Target, an N-acetyltransferase domain-containing protein from Shewanella: MQVRCADIHDVAVIKTLEKLAVSDEFSDIELRHGISGDFFDEQQLNTLIKQRAIWLIFDNQIALGYLVFARFEFHLKNPLYKQLQQRYQHDEVALDWRSLHVCGPVWLDNRARGTGAFKQLYDAAETEANGQVIALIADHNERSIKAHCQHAKMRIVDFQTLAGRDFYLLLAD

Starting antibody Fv: VH: EVQLQQSGPVLVKPGASVKISCKASGYTFTFGFIHWVRQSNGKSLEWIGRIVPQTGEKSYKHNFKDKASLTVDKSSSTAYMELHSLTSEDSAVYYCARHLVYYWGQGTTLTVSS VL: QAVVTQESALTTSPGETVTLTCRSSTGHRTSIRYVNWVQEKPDHLFTGLIAGFLRQVPGVPARFSGSLIGDKAALTITGAQTEDEAIYFCALWRSKGAVFGGGTKLTVL

A model of the two together, with the target as the first chain:
């Protein structure tokens, strides 16, 4: 399988993958703008693409998944991440908010699961980043938690009820 | 189905140490946070600290940093709190709780009496 | 150093709606959005009711709900029952831990 950074010609593919992810019960889709509907509008997708923050994985020409790996400041319009920042703004946990990246949302087709696809996506995205990485993962999504701990070397550092939903906060230094 | 079963009541003399256990069942222990809280004189609640079972990482309320030591045993799904240098002011009911609010243990009564 | 304030006692009757409130001394609206509610019944029996302001703990009766009223977090019991006679604590979750209110004793006569 091949991993690459998304460009402006990938917007239609990304939107298709987002719709597939919304219907998947094992998705961490709920970490986006609100709890339902589309994840990112076209302006947001264009911003993420310009920032090299969307990574895609393919089997030949078939897109099998994506990872969003943006700076934390991009997510501040999302009530979940806004609430998270407010909680940790005076925290002794040493988060460098300026260089902090968020791992997620992420989605993989069943054909890519168990193949190392998440590790390939994460390694590619993390190579271009510097600093700490966090992930907010819904409490029921144990598969995603395990994958982030094993392949992104993250650790669980907190549990949060945000916008009426329960999340684990994971951190990699 | 989630249960937190605590060890029984303890009577000790001032200056002693005690270790209170909290055995968890009904969920994946490494994905739960264990908080410790005490209730003195039957009304006020004080948060003592928490432990992350996956890593053993701990945090304490400032005034409990030297009083309490939190540990876990992942193989038995059990969390422990050791309390040191006990005085009569440490007499209370001590609770473990998953994610602070969701599920509470039955409490462990500690009596420190000369 | 937040102080969390609750009514010391309230009295209601079976079938009535009663609202308990919880205020943080810091006045931060986001602080009260993370208020948890727990119930203490006789013999030190603690049960979680509301997590993170809005989430009802699984198995909790539907008559218990959490809300925000102005600068206060609120626990509403719609159609109180005699078994709801208990002490109710709110807990403000902060980055380093919880601060509990003094508890509200609810009497159901």
């Amino acid at each position: 399988m091949q991993v690459r950074c998304a460009d402006i010609h990938d917007v239609a593919v990304i939107k298709t993958l987002e719709k597939l992810a919304v219907s998947d019960e094992f998705s961490d889709i709920e970490l986006r703008h609100g709890i339902s509907g589309d994840f990112f509008d076209e302006q947001q997708l264009n911003t993420l693409i310009k920032q090299r923050a969307i990574w895609l994985i393919f089997d030949n020409q078939i897109a099998l998944g994506y990872l969003v790996f943006a700076r934390f400041e991009f997510h501040l319009k999302n009530p979940l991440y806004k609430q998270l920042q407010q909680r940790y703004q005076h925290d002794e946990v040493a988060l460098d908010w300026r260089s902090l990246h968020v791992c997620g949302p992420v989605w993989l087709d069943n054909r890519a699961r168990g193949t190392g696809a998440f590790k390939q996506l994460y390694d590619a995205a993390e190579t271009e980043a510097n600093g700490q990485v966090i992930a907010l993962i819904a409490d029921h999504n144990e598969r995603s938690i395990k994958a982030h701990c094993q392949h992104a070397k993250m650790r669980i550092v907190d549990f949060q009820t945000l916008a009426g939903r329960d999340f684990y906060l994971l951190l990699a230094d | 189905e989630v249960q937190l079963q605590q060890s029984g009541p303890v009577l000790v003399k001032p200056g002693a140490s005690v270790k209170i256990s909290c055995k968890a069942s009904g969920y994946t222990f490494t994905f739960g946070f264990i908080h410790w809280v005490r209730q003195s004189n039957g009304k006020s609640l004080e948060w003592i600290g928490r432990i992350v079972p996956q890593t053993g990482e701990k945090s304490y309320k400032h005034n409990f940093k030297d009083k309490a030591s939190l540990t876990v045993d992942k193989s038995s799904s059990t969390a422990y709190m050791e309390l040191h240098s006990l005085t009569s002011e440490d007499s209370a009911v001590y609770y473990c709780a998953r994610h602070l609010v969701y599920y509470w243990g039955q409490g462990t009564t500690l009596t420190v009496s000369s | 150093q937040a102080v969390v304030t609750q009514e010391s006692a309230l009295t209601t009757s079976p079938g009535e709606t009663v609202t308990l409130t919880c205020r943080s001394s810091t006045g931060h609206r986001t602080s009260i959005r993370y208020v948890n509610w727990v119930q203490e019944k006789p013999d030190h029996l603690f049960t979680g009711l509301i997590a993170g302001f809005l989430r009802q703990v699984p198995g909790v009766p539907a008559r218990f709900s959490g809300s925000l009223i102005g600068d206060k977090a609120a626990l509403t019991i719609t159609g109180a029952q005699t078994e709801d006679e208990a002490i109710y604590f709110c807990a403000l979750w902060r980055s380093k831990g919880a601060v509990f209110g003094g508890g509200t004793k609810l009497t159901v006569l």

The site combined a stretch of mostly strand, from Arg155 to Tyr168, with helical patches around Arg87 and Glu142. VH initially covered Ile156, Phe159, Tyr168 and the Glu142 helix, while VL reached Arg87, Asp91, Glu92 and Asp166. Numbering is sequential along each chain, not Kabat or IMGT. Antibody residues are marked VH or VL, and unmarked residues are the target's.

All structures and binding changes here came from computer predictions, not from lab measurements. Each mutant was built on the best design so far and compared with it.

## Mutant 1: VL W93V

The predicted binding outcome for VL W93V, against the starting design, was a gain. The tryptophan in CDR-L3 had rested against Arg87, whereas the valine hydrogen-bonded to it through the backbone. Removing the bulky ring may have let the loop settle better, even though VL Lys96 lost its salt bridge with Glu92. The mutation was kept.

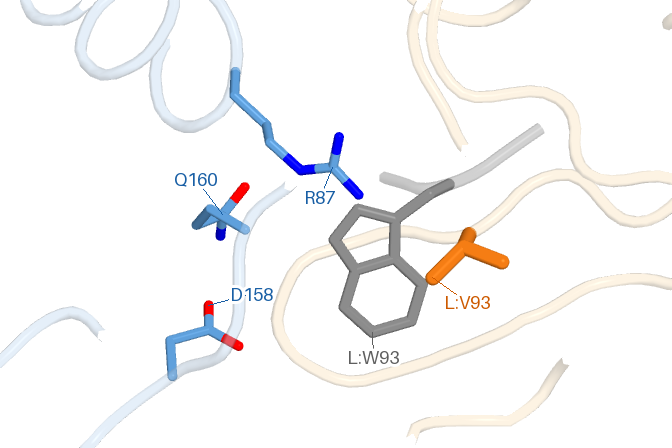
VL W93V near Arg87, Asp158 and Gln160, with the old side chain gray, the new one orange and target residues blue. In every panel, a dashed line is a polar contact in that particular model; a bond that most other predictions lack is treated as absent in the text.

## Mutant 2: VL S95V

VL S95V produced tighter predicted binding. The serine, also in CDR-L3, had only grazed the target. Valine nestled against Arg87, Tyr88, Asp91 and the target's Val93, with a backbone hydrogen bond to Asp91, so its branched, nonpolar side chain probably filled space that serine left open. VL Arg94 also gained a salt bridge with Asp91, and VL Phe53 reached Thr161. This mutation was carried forward too.

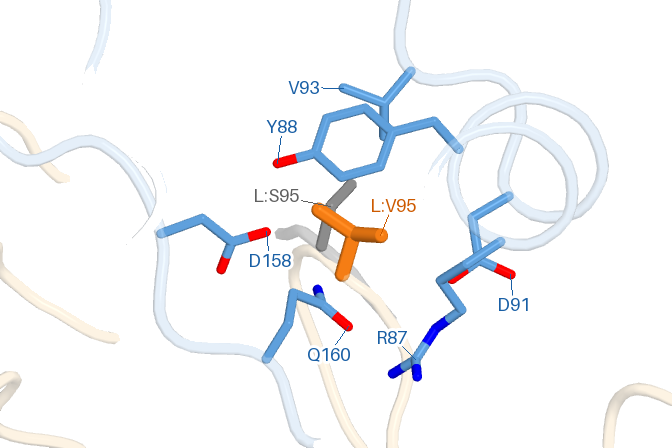
VL S95V among the target's Arg87, Tyr88, Asp91 and Val93.

## Mutant 3: VH F31Y

Predicted affinity for VH F31Y stayed about the same. Either ring at this CDR-H1 position lay against Glu142, Ile145 and Ile156, with the backbone bonded to Tyr168. Tyrosine added packing with Tyr168, but VH Arg50 lost its bonds to Val157 and Asp158, perhaps cancelling any benefit. Phenylalanine stayed.

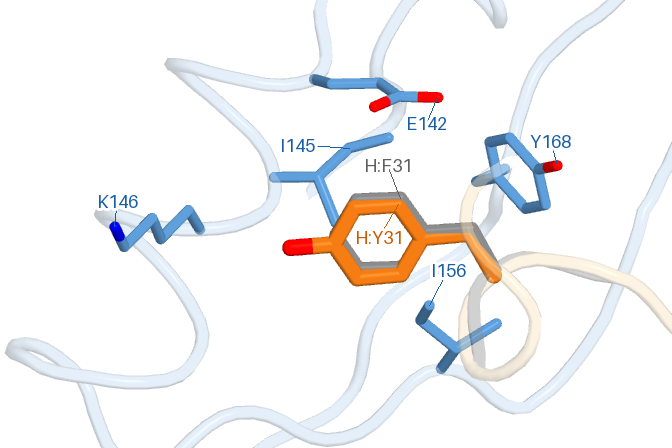
VH F31Y with Glu142, Ile145, Lys146, Ile156 and Tyr168.

## Mutant 4: VL G52Q

The VL G52Q mutant was predicted to engage the target about as tightly as the best design so far. Glycine in CDR-L2 had hardly met Thr161. Glutamine lay against it and hydrogen-bonded to its backbone, Arg87 and Gln160. Such bonds may only repay the cost of displacing water, and the mutation was dropped.

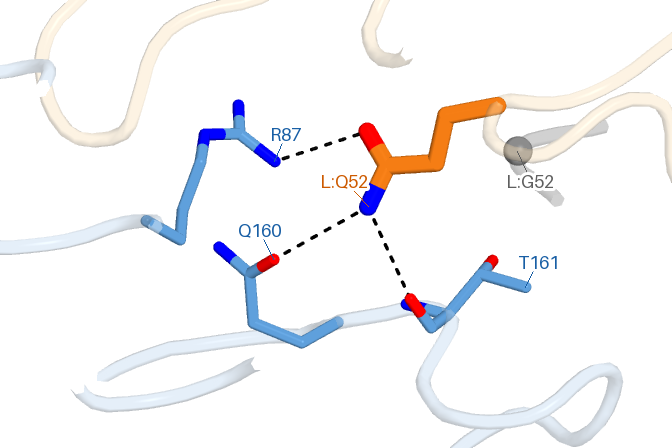
VL G52Q beside Arg87, Gln160 and Thr161.

## Mutant 5: VL S31N

For VL S31N, the computed outcome was a wash. Asparagine turned a glancing CDR-L1 contact with His90 into proper packing, but that small addition apparently counted for little, and serine remained.

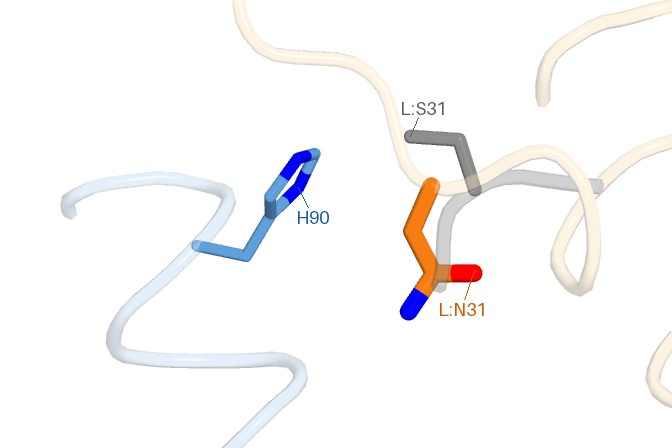
VL S31N next to His90.

## Mutant 6: VH F33I and VH T55N

Together, VH F33I and VH T55N gave tighter modelled binding. In CDR-H1, phenylalanine had spanned Ile156 through Phe159 plus Tyr168, while isoleucine touched just Asp158 and Phe159. In CDR-H2, asparagine kept threonine's contact with Arg155 and added a hydrogen bond to the Ile156 backbone, a natural partner for an amide.

VH Val52 also came to rest on Ile156, while VH Arg98 lost a bond to Tyr168. The pair may have seated VH better along the strand, but neither mutation can be credited alone. Both were kept.

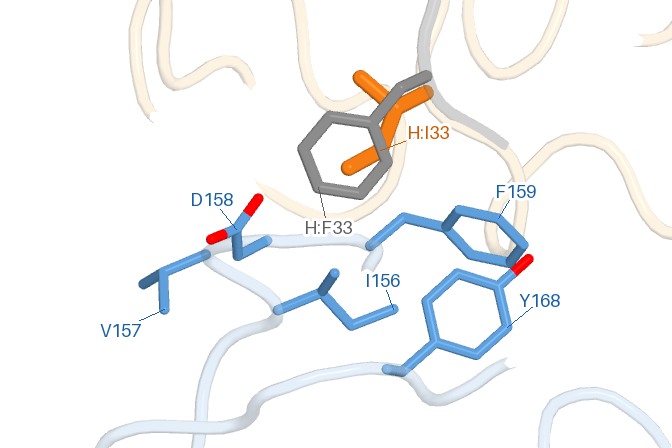
VH F33I alongside Ile156, Val157, Asp158, Phe159 and Tyr168.

## Mutant 7: VH H99D and VL R94Q

With VH H99D and VL R94Q, predicted affinity held roughly level. Aspartate in CDR-H3 preserved histidine's packing with Phe159 and Tyr168 and its hydrogen bond to Tyr168. VL Gln94 traded the Asp91 salt bridge for a backbone bond to Gln160, and VL Val95 let go of Asp91 and the target's Val93. New VH contacts with Met154, Ile156 and Tyr168 may have compensated. Neither mutation was retained.

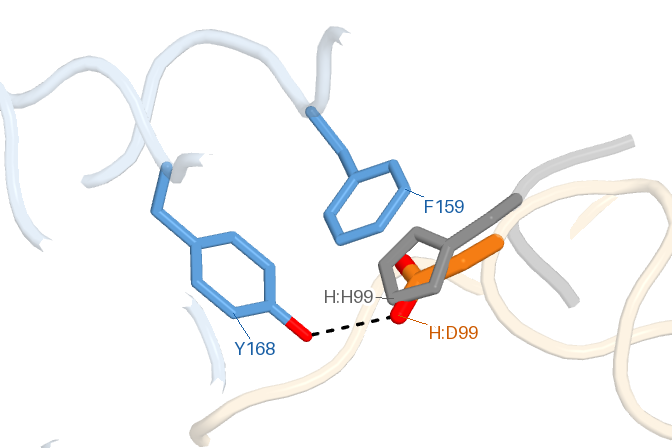
VH H99D with Phe159 and Tyr168.

## Mutant 8: VH G32S and VH L100G

The binder bearing VH G32S and VH L100G was predicted to hold the target less tightly than the best design so far. VH position 32 only skimmed Tyr168 either way, VH position 100 had no lasting target contact, and VH Tyr102 even gained a bond to Thr161. The contacts did not explain the loss, though swapping glycines in or out can alter loop shape. The pair was discarded.

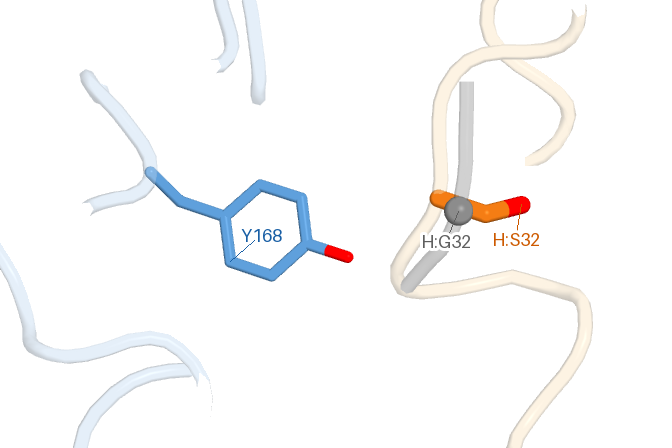
VH G32S near Tyr168.

## Mutant 9: VH G32S and VH H99D

The predicted outcome for VH G32S with VH H99D was a large loss. Both positions kept their previous contacts. Elsewhere, VL Val95 came off Arg87, while VH Ile33 reached Ile156 and VL Ala51 reached Thr161. These modest shifts hardly accounted for so steep a drop, and both mutations were rejected.

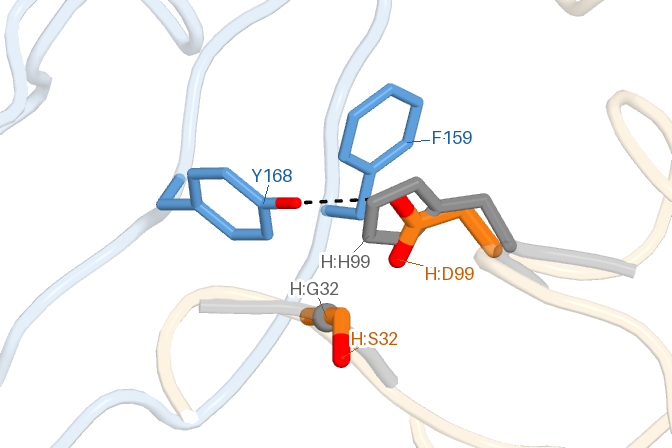
VH H99D and VH G32S with Phe159 and Tyr168.

## Mutant 10: VH H99D

On its own, VH H99D produced weaker predicted binding. Aspartate again kept histidine's contacts, and the extra VH contacts of mutant 7 returned, but VL Val95 lost its backbone bond to Asp91. A carboxylate may be costly to bury against Phe159 and Tyr168. If so, VL R94Q somehow offset that cost in mutant 7, while VH G32S deepened the loss in mutant 9. Histidine stayed.

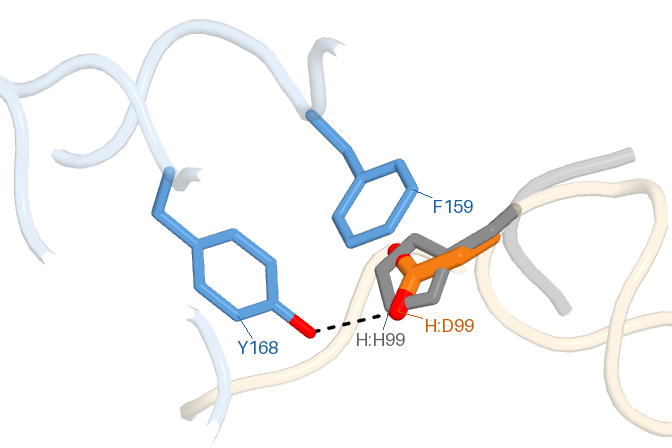
VH H99D beside Phe159 and Tyr168.

## Mutant 11: VH F31D and VL R33Y

Predicted affinity fell sharply with VH F31D and VL R33Y. Aspartate kept the backbone bond to Tyr168, but gave up the ring's packing and put a negative charge near Glu142. In CDR-L1, tyrosine made a backbone bond to Arg87, where arginine had no stable contact. VH Asn55 also slipped off Arg155, and VL Phe53 off Gln83 and Thr161. Lost packing and repulsion seemed the likeliest causes, although the mutations were not separated. Neither was kept.

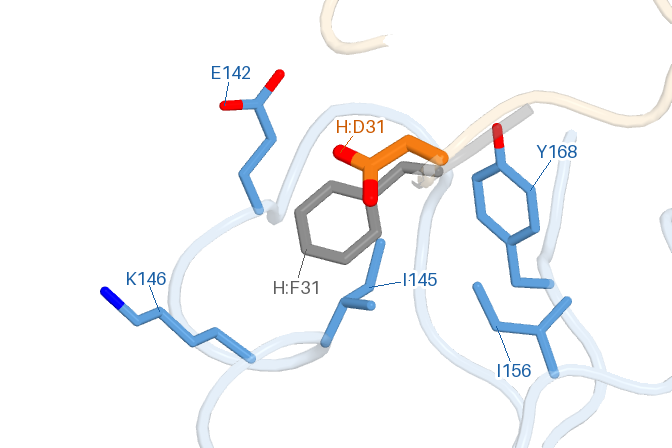
VH F31D among Glu142, Ile145, Lys146, Ile156 and Tyr168.

## Mutant 12: VH T30I

The VH T30I mutant was expected to bind about as tightly as the best design so far. Both side chains merely brushed Ile156 from CDR-H1, so the extra hydrophobicity probably had nothing to work against. Threonine remained.

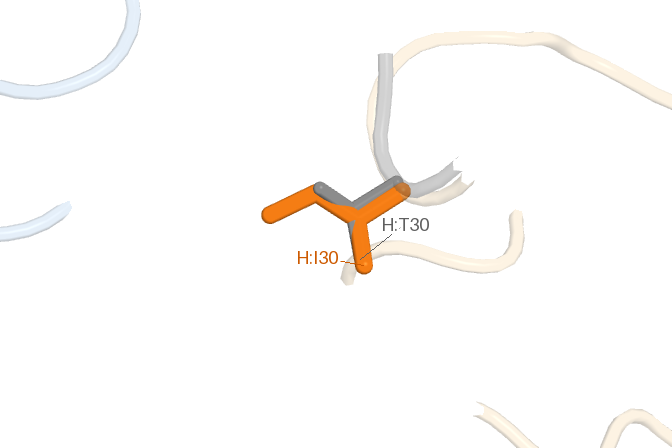
VH T30I, with no target residue close enough to be drawn.

## Mutant 13: VH F31Y

Tried again on the updated design, VH F31Y was a predicted wash. Tyrosine exchanged packing with Lys146 for packing with Tyr168 and kept the other contacts, while VL Arg94 gained a backbone bond to Arg87. The shared ring seemed to matter more than the hydroxyl, and phenylalanine was retained.

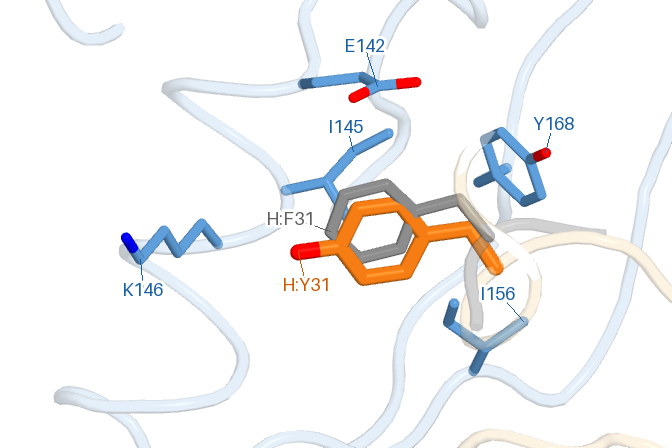
VH F31Y surrounded by Glu142, Ile145, Lys146, Ile156 and Tyr168.

## Mutant 14: VL K96L

VL K96L left modelled binding essentially unaltered. This CDR-L3 lysine no longer had a persistent partner, whereas leucine reached the target's Val93, and VH Tyr102 bonded to Thr161. The hydrophobic pairing was perhaps too peripheral to matter, and it was not adopted.

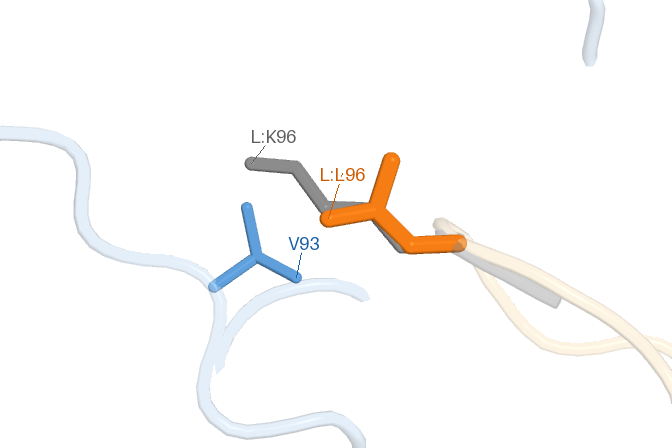
VL K96L near the target's Val93.

## Mutant 15: VL F53Y

Computed affinity for VL F53Y was about unchanged. The CDR-L2 ring stayed on Gln83 but left Thr161, while VH Arg98 regained its bond to Tyr168. The hydroxyl found no evident partner, and phenylalanine stayed.

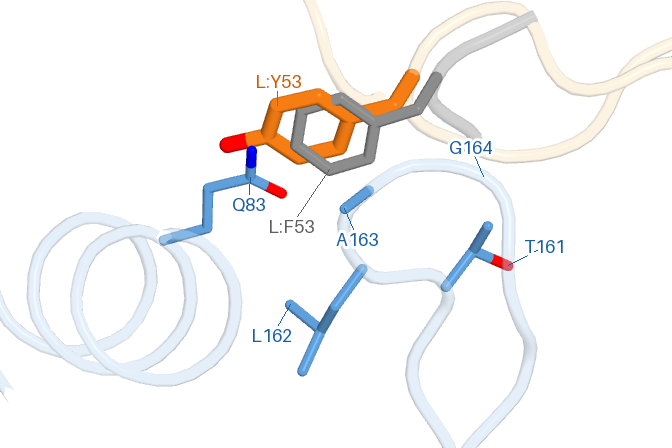
VL F53Y with Gln83, Thr161, Leu162, Ala163 and Gly164.

## Mutant 16: VL H28N and VL Y34W

The binder carrying VL H28N and VL Y34W was predicted to grip about as tightly as the best design so far. Within CDR-L1, asparagine lost histidine's faint contact with His90, while tryptophan extended tyrosine's packing from Arg87 to Gln83 and Leu162. VL Arg94 added a backbone bond to Arg87. Broader coverage brought no net benefit in this pairing, so neither mutation was kept.

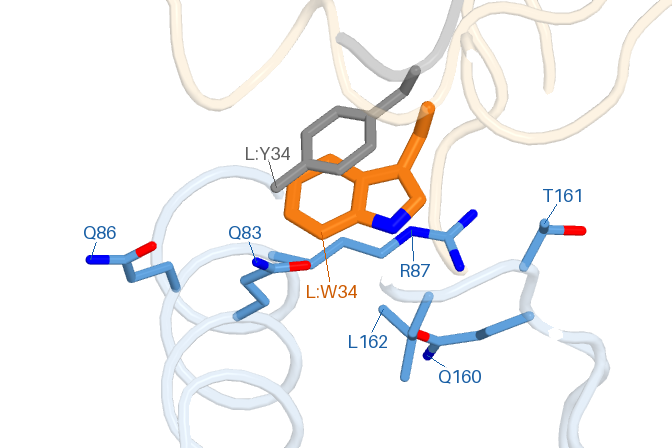
VL Y34W with Gln83, Arg87 and Leu162 among its neighbours.

## Mutant 17: VH F31Q and VL V95P

The predicted outcome for VH F31Q with VL V95P was a heavy loss. Glutamine retained Glu142, Ile145 and the backbone bond to Tyr168, but lost Lys146 and Ile156. Proline, which has no backbone NH to donate, kept only Tyr88 and lost the bond to Asp91. VL Arg94 also parted from Asp91, and VH Asn55 from Arg155. Either mutation, or both, could have been responsible, and both were dropped.

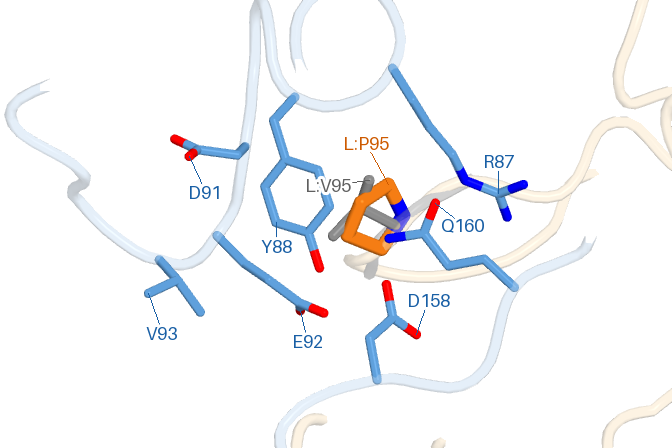
VL V95P among the target's Arg87, Tyr88, Asp91 and Val93.

## What the target wants

The best design overall was mutant 6, carrying VL W93V, VL S95V, VH F33I and VH T55N. It had a confidently modelled interface and was predicted to bind far better than the start.

Final sequence: VH: EVQLQQSGPVLVKPGASVKISCKASGYTFTFGIIHWVRQSNGKSLEWIGRIVPQNGEKSYKHNFKDKASLTVDKSSSTAYMELHSLTSEDSAVYYCARHLVYYWGQGTTLTVSS VL: QAVVTQESALTTSPGETVTLTCRSSTGHRTSIRYVNWVQEKPDHLFTGLIAGFLRQVPGVPARFSGSLIGDKAALTITGAQTEDEAIYFCALVRVKGAVFGGGTKLTVL

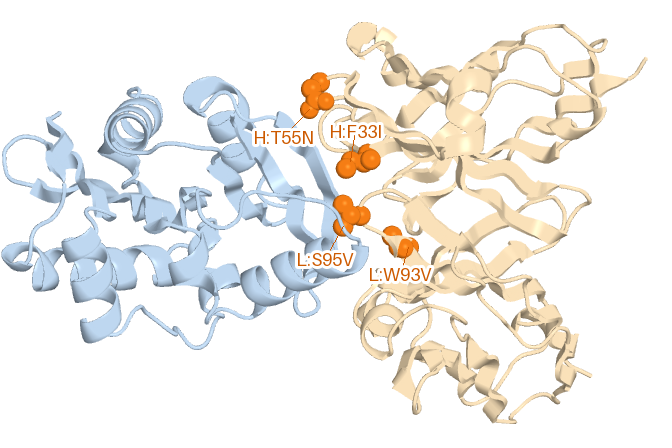
The final complex, with the target pale blue, the binder pale orange and side chains that differ from the start as orange spheres.

Around Arg87 and Asp91, the predictions favored compact, branched side chains: valine beat tryptophan at VL 93 and serine at VL 95. Along the strand, they favored VH Ile33 and VH Asn55 as a pair, combining nonpolar packing with an amide bonded to the target backbone. They also supported an aromatic ring at VH 31, over Ile145 and Ile156, and histidine rather than aspartate at VH 99, against Phe159 and Tyr168.

Complementary charges surrounded these contacts: VH Arg50 with Asp158, VH Glu57 with Arg155, VL Arg55 with Asp166 and VL Arg94 with Asp91. None was tested alone.

The predictions argued most directly against aspartate at VH 99. Aspartate or glutamine at VH 31, serine at VH 32, glycine at VH 100, tyrosine at VL 33 and proline at VL 95 appeared only in weaker double mutants, so their individual costs remained uncertain. Extra contacts from VL 31, 52 or 96 offered no predicted advantage.